Interviewer: The target is the core-binding (CB) domain of prophage integrase IntA from Escherichia coli: NTFLLVAERWWNVKKTSVTEDYADDIWRSLERDIFPAIGDISITEIKAHTLVKAVQPVQARGALETVRRLCQRINEVMIYAQ

The starting minibinder is: MNKNRKFTKEEIEFILDMFSEVRKEKDIVKSKIKSGTATKNDVEKLETALRLALILLNYILAQ

Backbone model:
């Protein structure tokens, strides 16, 4: 299972517990910053250097709170994959 | 979860990769502190590496 496939399953569950706008914001943030880097990687093959590379552009533009939120969402997706 | 189970080869590689990435950022910050060039951004990069390491640790411990 790729990160994208797992994230989609997680998001479909997540959107039942939050507002539609909030769920859409979550998905768009993943599409913008995370899926291009790791969406096609198998969830079991995602390593620390992979995650670092994924967040580097967000960090480079000074968006620390965006980095923190993205880390939260990545964590939720990876735990859901269990 | 069985707290006494052995880690798989793949889990060991995840743990080693995690430590390697944190060490890289720690070494950068240490070097910049010694040379007087460290910035808040450098420390924030280390913070990010630590957050990512915790994600992988949580994943491994939940196996």
């Amino acid at each position: 299972n790729t990160f994208l496939l797992v994230a989609e399953r997680w998001w479909n569950v997540k959107k039942t517990s939050v507002t539609e706008d909030y769920a859409d914001d979550i998905w768009r943030s993943l599409e913008r910053d995370i899926f291009p880097a790791i969406g096609d990687i198998s969830i079991t093959e995602i390593k620390a250097h992979t995650l670092v590379k994924a967040v580097q552009p967000v960090q480079a533009r000074g968006a620390l709170e965006t980095v923190r939120r993205l880390c939260q969402r990545i964590n939720e997706v990876m735990i859901y994959a269990q | 979860m069985n707290k006494n189970r052995k880690f798989t080869k793949e889990e060991i590689e995840f743990i080693l990769d995690m430590f390697s990435e944190v060490r890289k950022e720690k070494d950068i910050v240490k070097s910049k502190i010694k040379s007087g060039t460290a910035t808040k951004n450098d420390v924030e990069k280390l913070e990010t590496a630590l957050r990512l390491a915790l994600i992988l640790l949580n994943y491994i411990l939940a196996q």

Every structure and outcome here is a computational prediction, with nothing measured in an assay.

What do the binder mutations D17E, E21Y, R51M and L56F do together?

Designer: They are predicted to be very damaging. Originally, binder D17 hydrogen-bonds to the backbone of target A48 and H49, while binder E21 rests against target V52, R51 against target C71, and L56 against target L51. The mutant has no reliable placement, and the blame cannot be assigned to any one change.

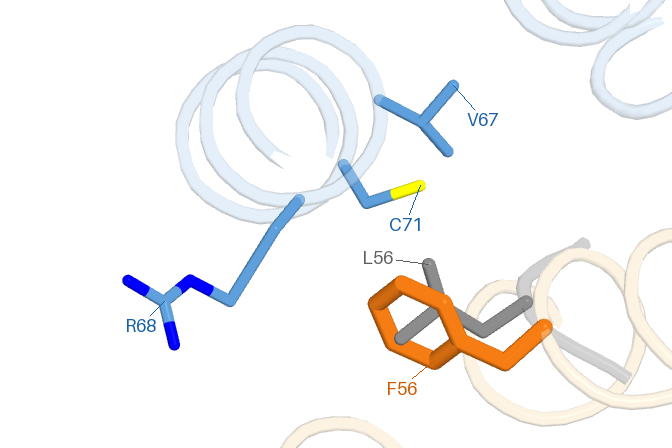
Binder L56F near target V67, R68 and C71, with the old binder overlaid on the new pose, the old side chain gray, the new orange and target residues blue. Dashes in these pictures mark polar contacts in a single prediction; the discussion ignores those that don't recur across predictions.

Interviewer: Back on the starting design, what about A62F, at the end of helix 2?

Designer: It is expected to reduce affinity greatly. The alanine sits against target Q82, and with phenylalanine the model finds no convincing complex. Perhaps there is too little room for a ring.

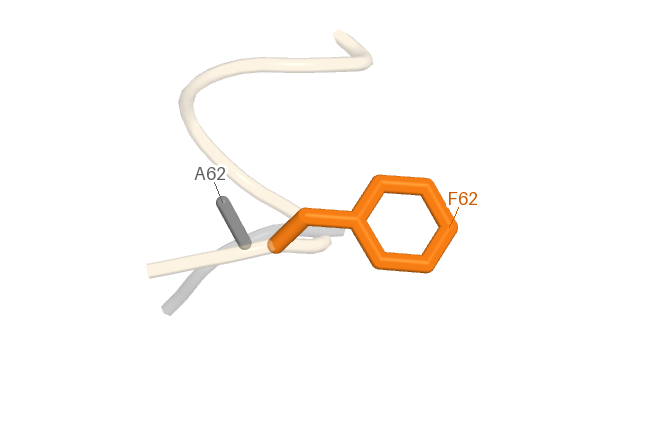
Binder A62F, with the old binder overlaid on the new pose.

Interviewer: And N58Q, on the same helix?

Designer: It is predicted to be harmless, but is not kept. The asparagine only grazes target N75 and I79, whereas the longer glutamine hydrogen-bonds to N75. Binder E47 loses its salt bridge to target R68, however, which may offset the gain.

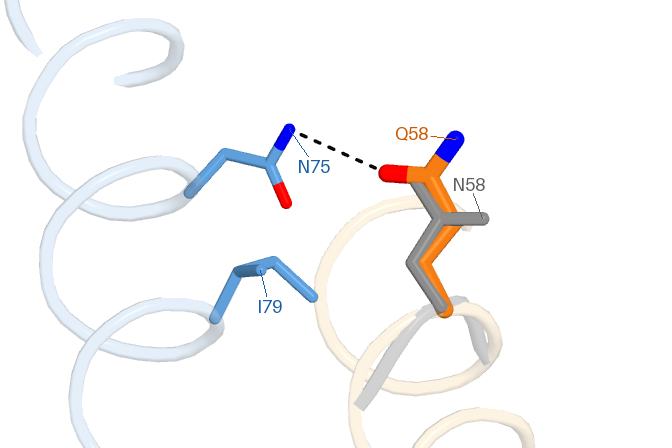
Binder N58Q beside target N75 and I79.

Interviewer: How does a round with F14E, E21D, E47I and L56F fare?

Designer: It is probably inferior by the score, so the start remains the running best. Binder E14 still touches target K47 and adds a hydrogen bond to H49, and binder F56 lies against target K47 and A48. But the shorter D21 hardly reaches target H49 and V52, and I47 cannot form the salt bridge to target R68. Those losses may outweigh the additions.

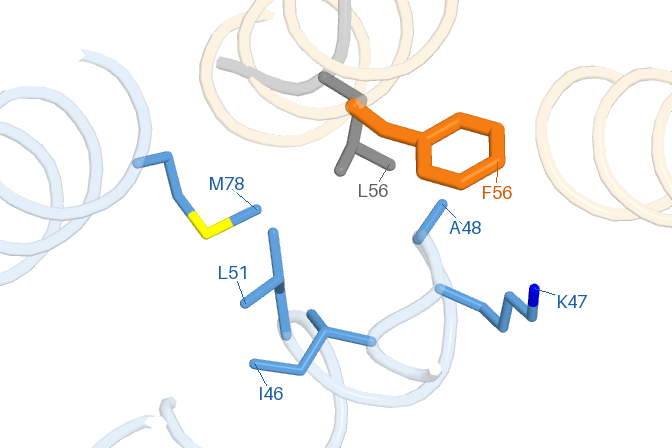
Binder L56F among target I46, K47, A48, L51 and M78.

Interviewer: What comes of K45Y, I55M and A62S?

Designer: That design is far less likely to bind, by the model. Beforehand, binder K45 brushes target Q59, I55 nestles against target C71, I74 and N75, and A62 meets target Q82. The new arrangement is too uncertain for contacts to explain the drop.

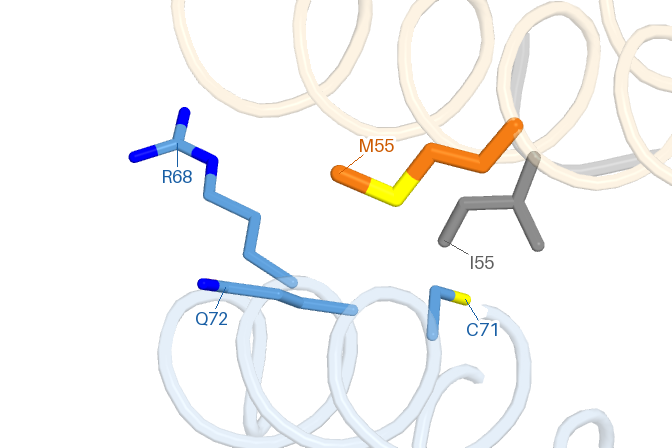
Binder I55M near target R68, C71 and Q72, with the old binder overlaid on the new pose.

Interviewer: And K45N alone?

Designer: It is predicted to be harmful, and leaves no dependable pose. The lysine's faint contact with target Q59 hardly explains this, though its length or positive charge may matter.

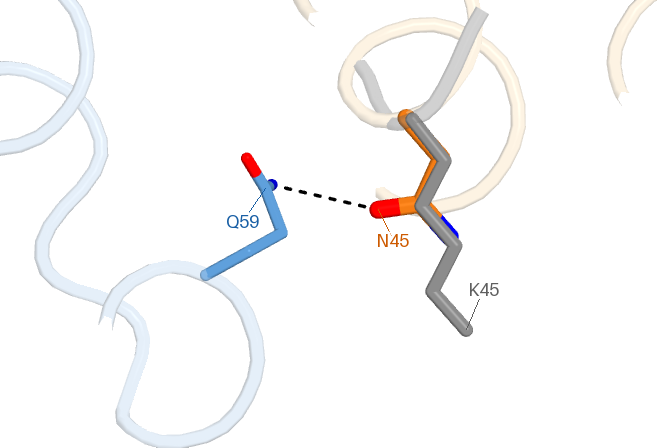
Binder K45N beside target Q59.

Interviewer: What about I55Q alone?

Designer: It is expected to reduce affinity sharply. Isoleucine offers a compact, greasy surface to target C71 and I74, and with glutamine the binder cannot be placed confidently. Burying a polar amide there probably costs more than it returns.

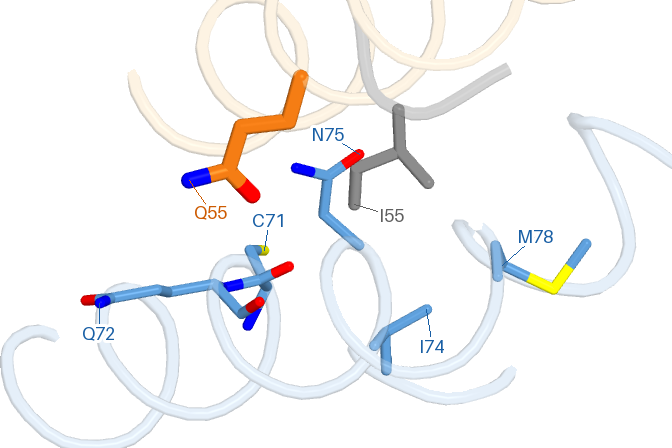
Binder I55Q with target C71, I74, N75 and M78.

Interviewer: What happens with E11Q, M18A and K45R?

Designer: They are expected to enhance affinity greatly, and this becomes the running best. Binder R45 leans on target Q59, which lysine only skimmed. On helix 1, position 11 still has no lasting contact, and A18, like the methionine, just grazes target A48. Binder L52 gains target V55 while losing C71, and binder I55 gains target L51. Arginine's reach is a plausible contributor, but this round does not isolate it.

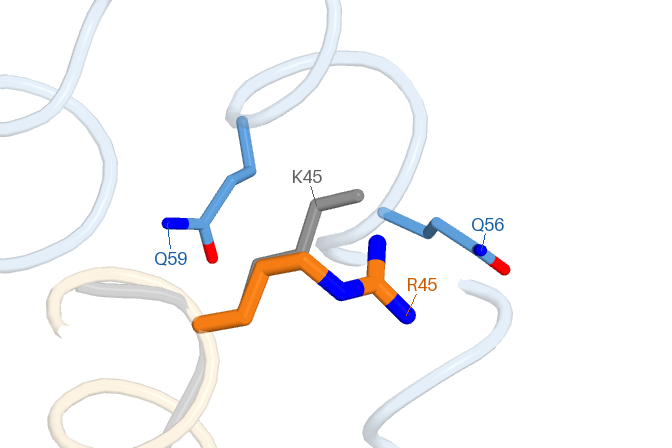
Binder K45R beside target Q56 and Q59.

Interviewer: On that design, what do N2A, S35N, N41R and R45K do?

Designer: They are predicted to be tolerated, with no real gain, so the running best stands. Binder positions 2 and 35 stay out of steady contact. R41 newly hydrogen-bonds to the backbone of target Q59 and A60, and K45 keeps the contact with target Q59. Lysine may suffice here, or R41 may be compensating.

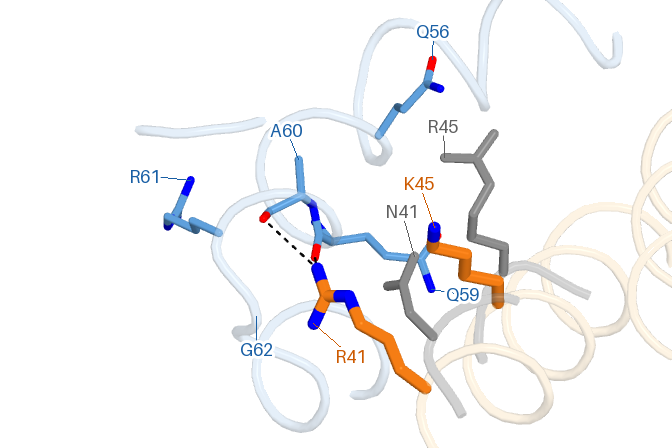
Binder N41R and R45K near target Q56, Q59 and A60.

Interviewer: How about K3E, R5K, E10K and L56M?

Designer: The set is predicted to be advantageous and is carried forward. Binder loop positions 3 and 5 make no stable contact either way. Unlike the glutamate, K10 forms a salt bridge with target E45 and a hydrogen bond to the backbone of target T44. M56 keeps leucine's contacts with target I46, K47, A48 and L51 and adds M78. Both the charge pairing and the longer, flexible hydrophobic chain could help.

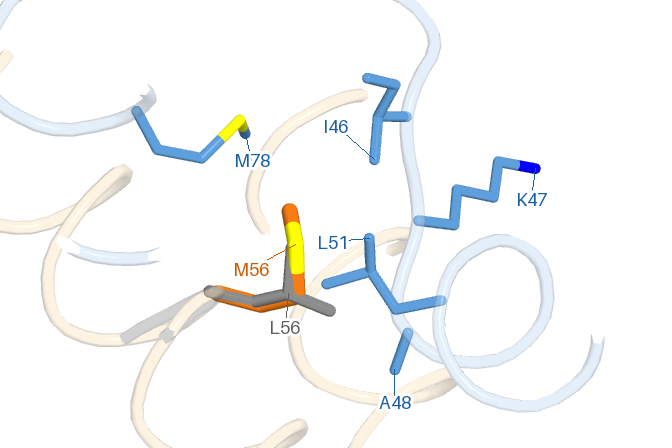
Binder L56M among target I46, K47, A48, L51 and M78.

Interviewer: What does R51W do?

Designer: It is about level by the score and is not adopted. Tryptophan removes a positive charge next to target R68, retains contact with R68 and C71, and adds Q72. Meanwhile binder R45 and T48 give up contacts with target Q59, possibly cancelling the benefit.

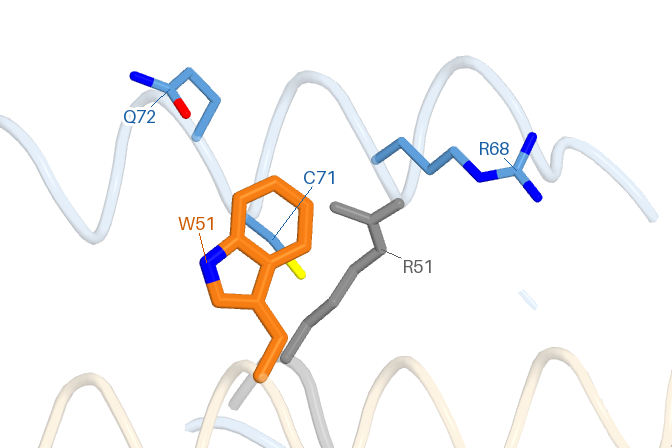
Binder R51W beside target R68, C71 and Q72.

Interviewer: And R45T?

Designer: It is predicted to be very harmful. Threonine hydrogen-bonds to target Q59 where arginine lay against it, but farther off, binder K10 loses its bond to target T44, and binder F14 loses target E45 and K47. As with asparagine, a short neutral side chain seems a poor substitute for a long positive one.

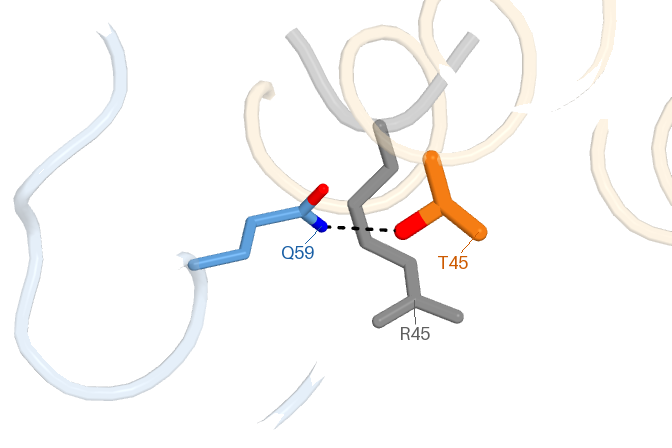
Binder R45T beside target Q59.

Interviewer: What about F14D, on helix 1?

Designer: It is slightly superior by the score and becomes the running best. The ring rested on target T44, E45 and K47, whereas aspartate forms a salt bridge with K47. The gain may be small because binder K10 loses its salt bridge to target E45 and sits near the like charge of target K47. Binder R45 also slips off target Q59.

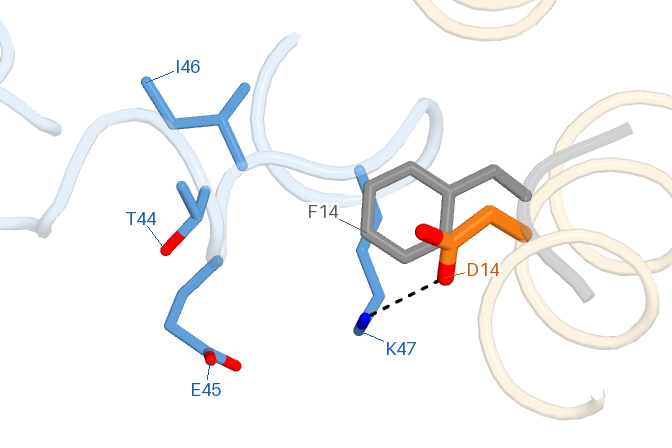
Binder F14D near target T44, E45, I46 and K47.

Interviewer: And I55W?

Designer: By the model, this mutant is much less likely to bind. In the running best, isoleucine fits against target N75 and M78, while tryptophan yields no trustworthy pose. Together with the glutamine result, this suggests that size and shape matter as well as hydrophobicity.

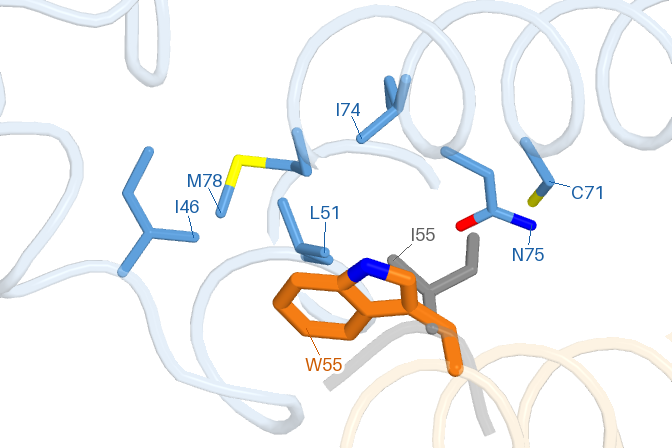
Binder I55W among target L51, C71, I74, N75 and M78.

Interviewer: Which design is best overall?

Designer: The one carrying K3E, R5K, E10K, E11Q, F14D, M18A, K45R and L56M. It is far superior to the start by the score, with a confidently predicted interface: MNENKKFTKKQIEDILDAFSEVRKEKDIVKSKIKSGTATKNDVERLETALRLALIMLNYILAQ

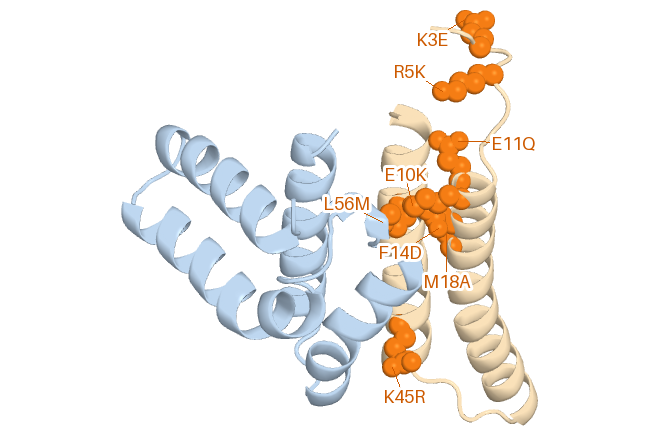
The final complex, with the target pale blue, the binder pale orange and side chains that differ from the start as orange spheres.

Interviewer: What does this target want from a binder?

Designer: The predictions favor a largely hydrophobic face on helix 2: L52 against target L51, V52 and C71, I55 against target N75 and M78, a flexible M56 reaching from target I46 to M78, and Y59 against target M78, A81 and Q82. On helix 1 they favor polar partners: K10 for the backbone of target T44, D17 for the backbone of target A48 and H49, E21 lying against target H49 and V52, and, by a slight margin, D14 for target K47.

Binder position 45 seems to prefer arginine or lysine, although the final contacts do not show why. The predictions argue against short polar side chains there, glutamine or tryptophan in place of the compact I55, and a bulky ring in place of the small A62.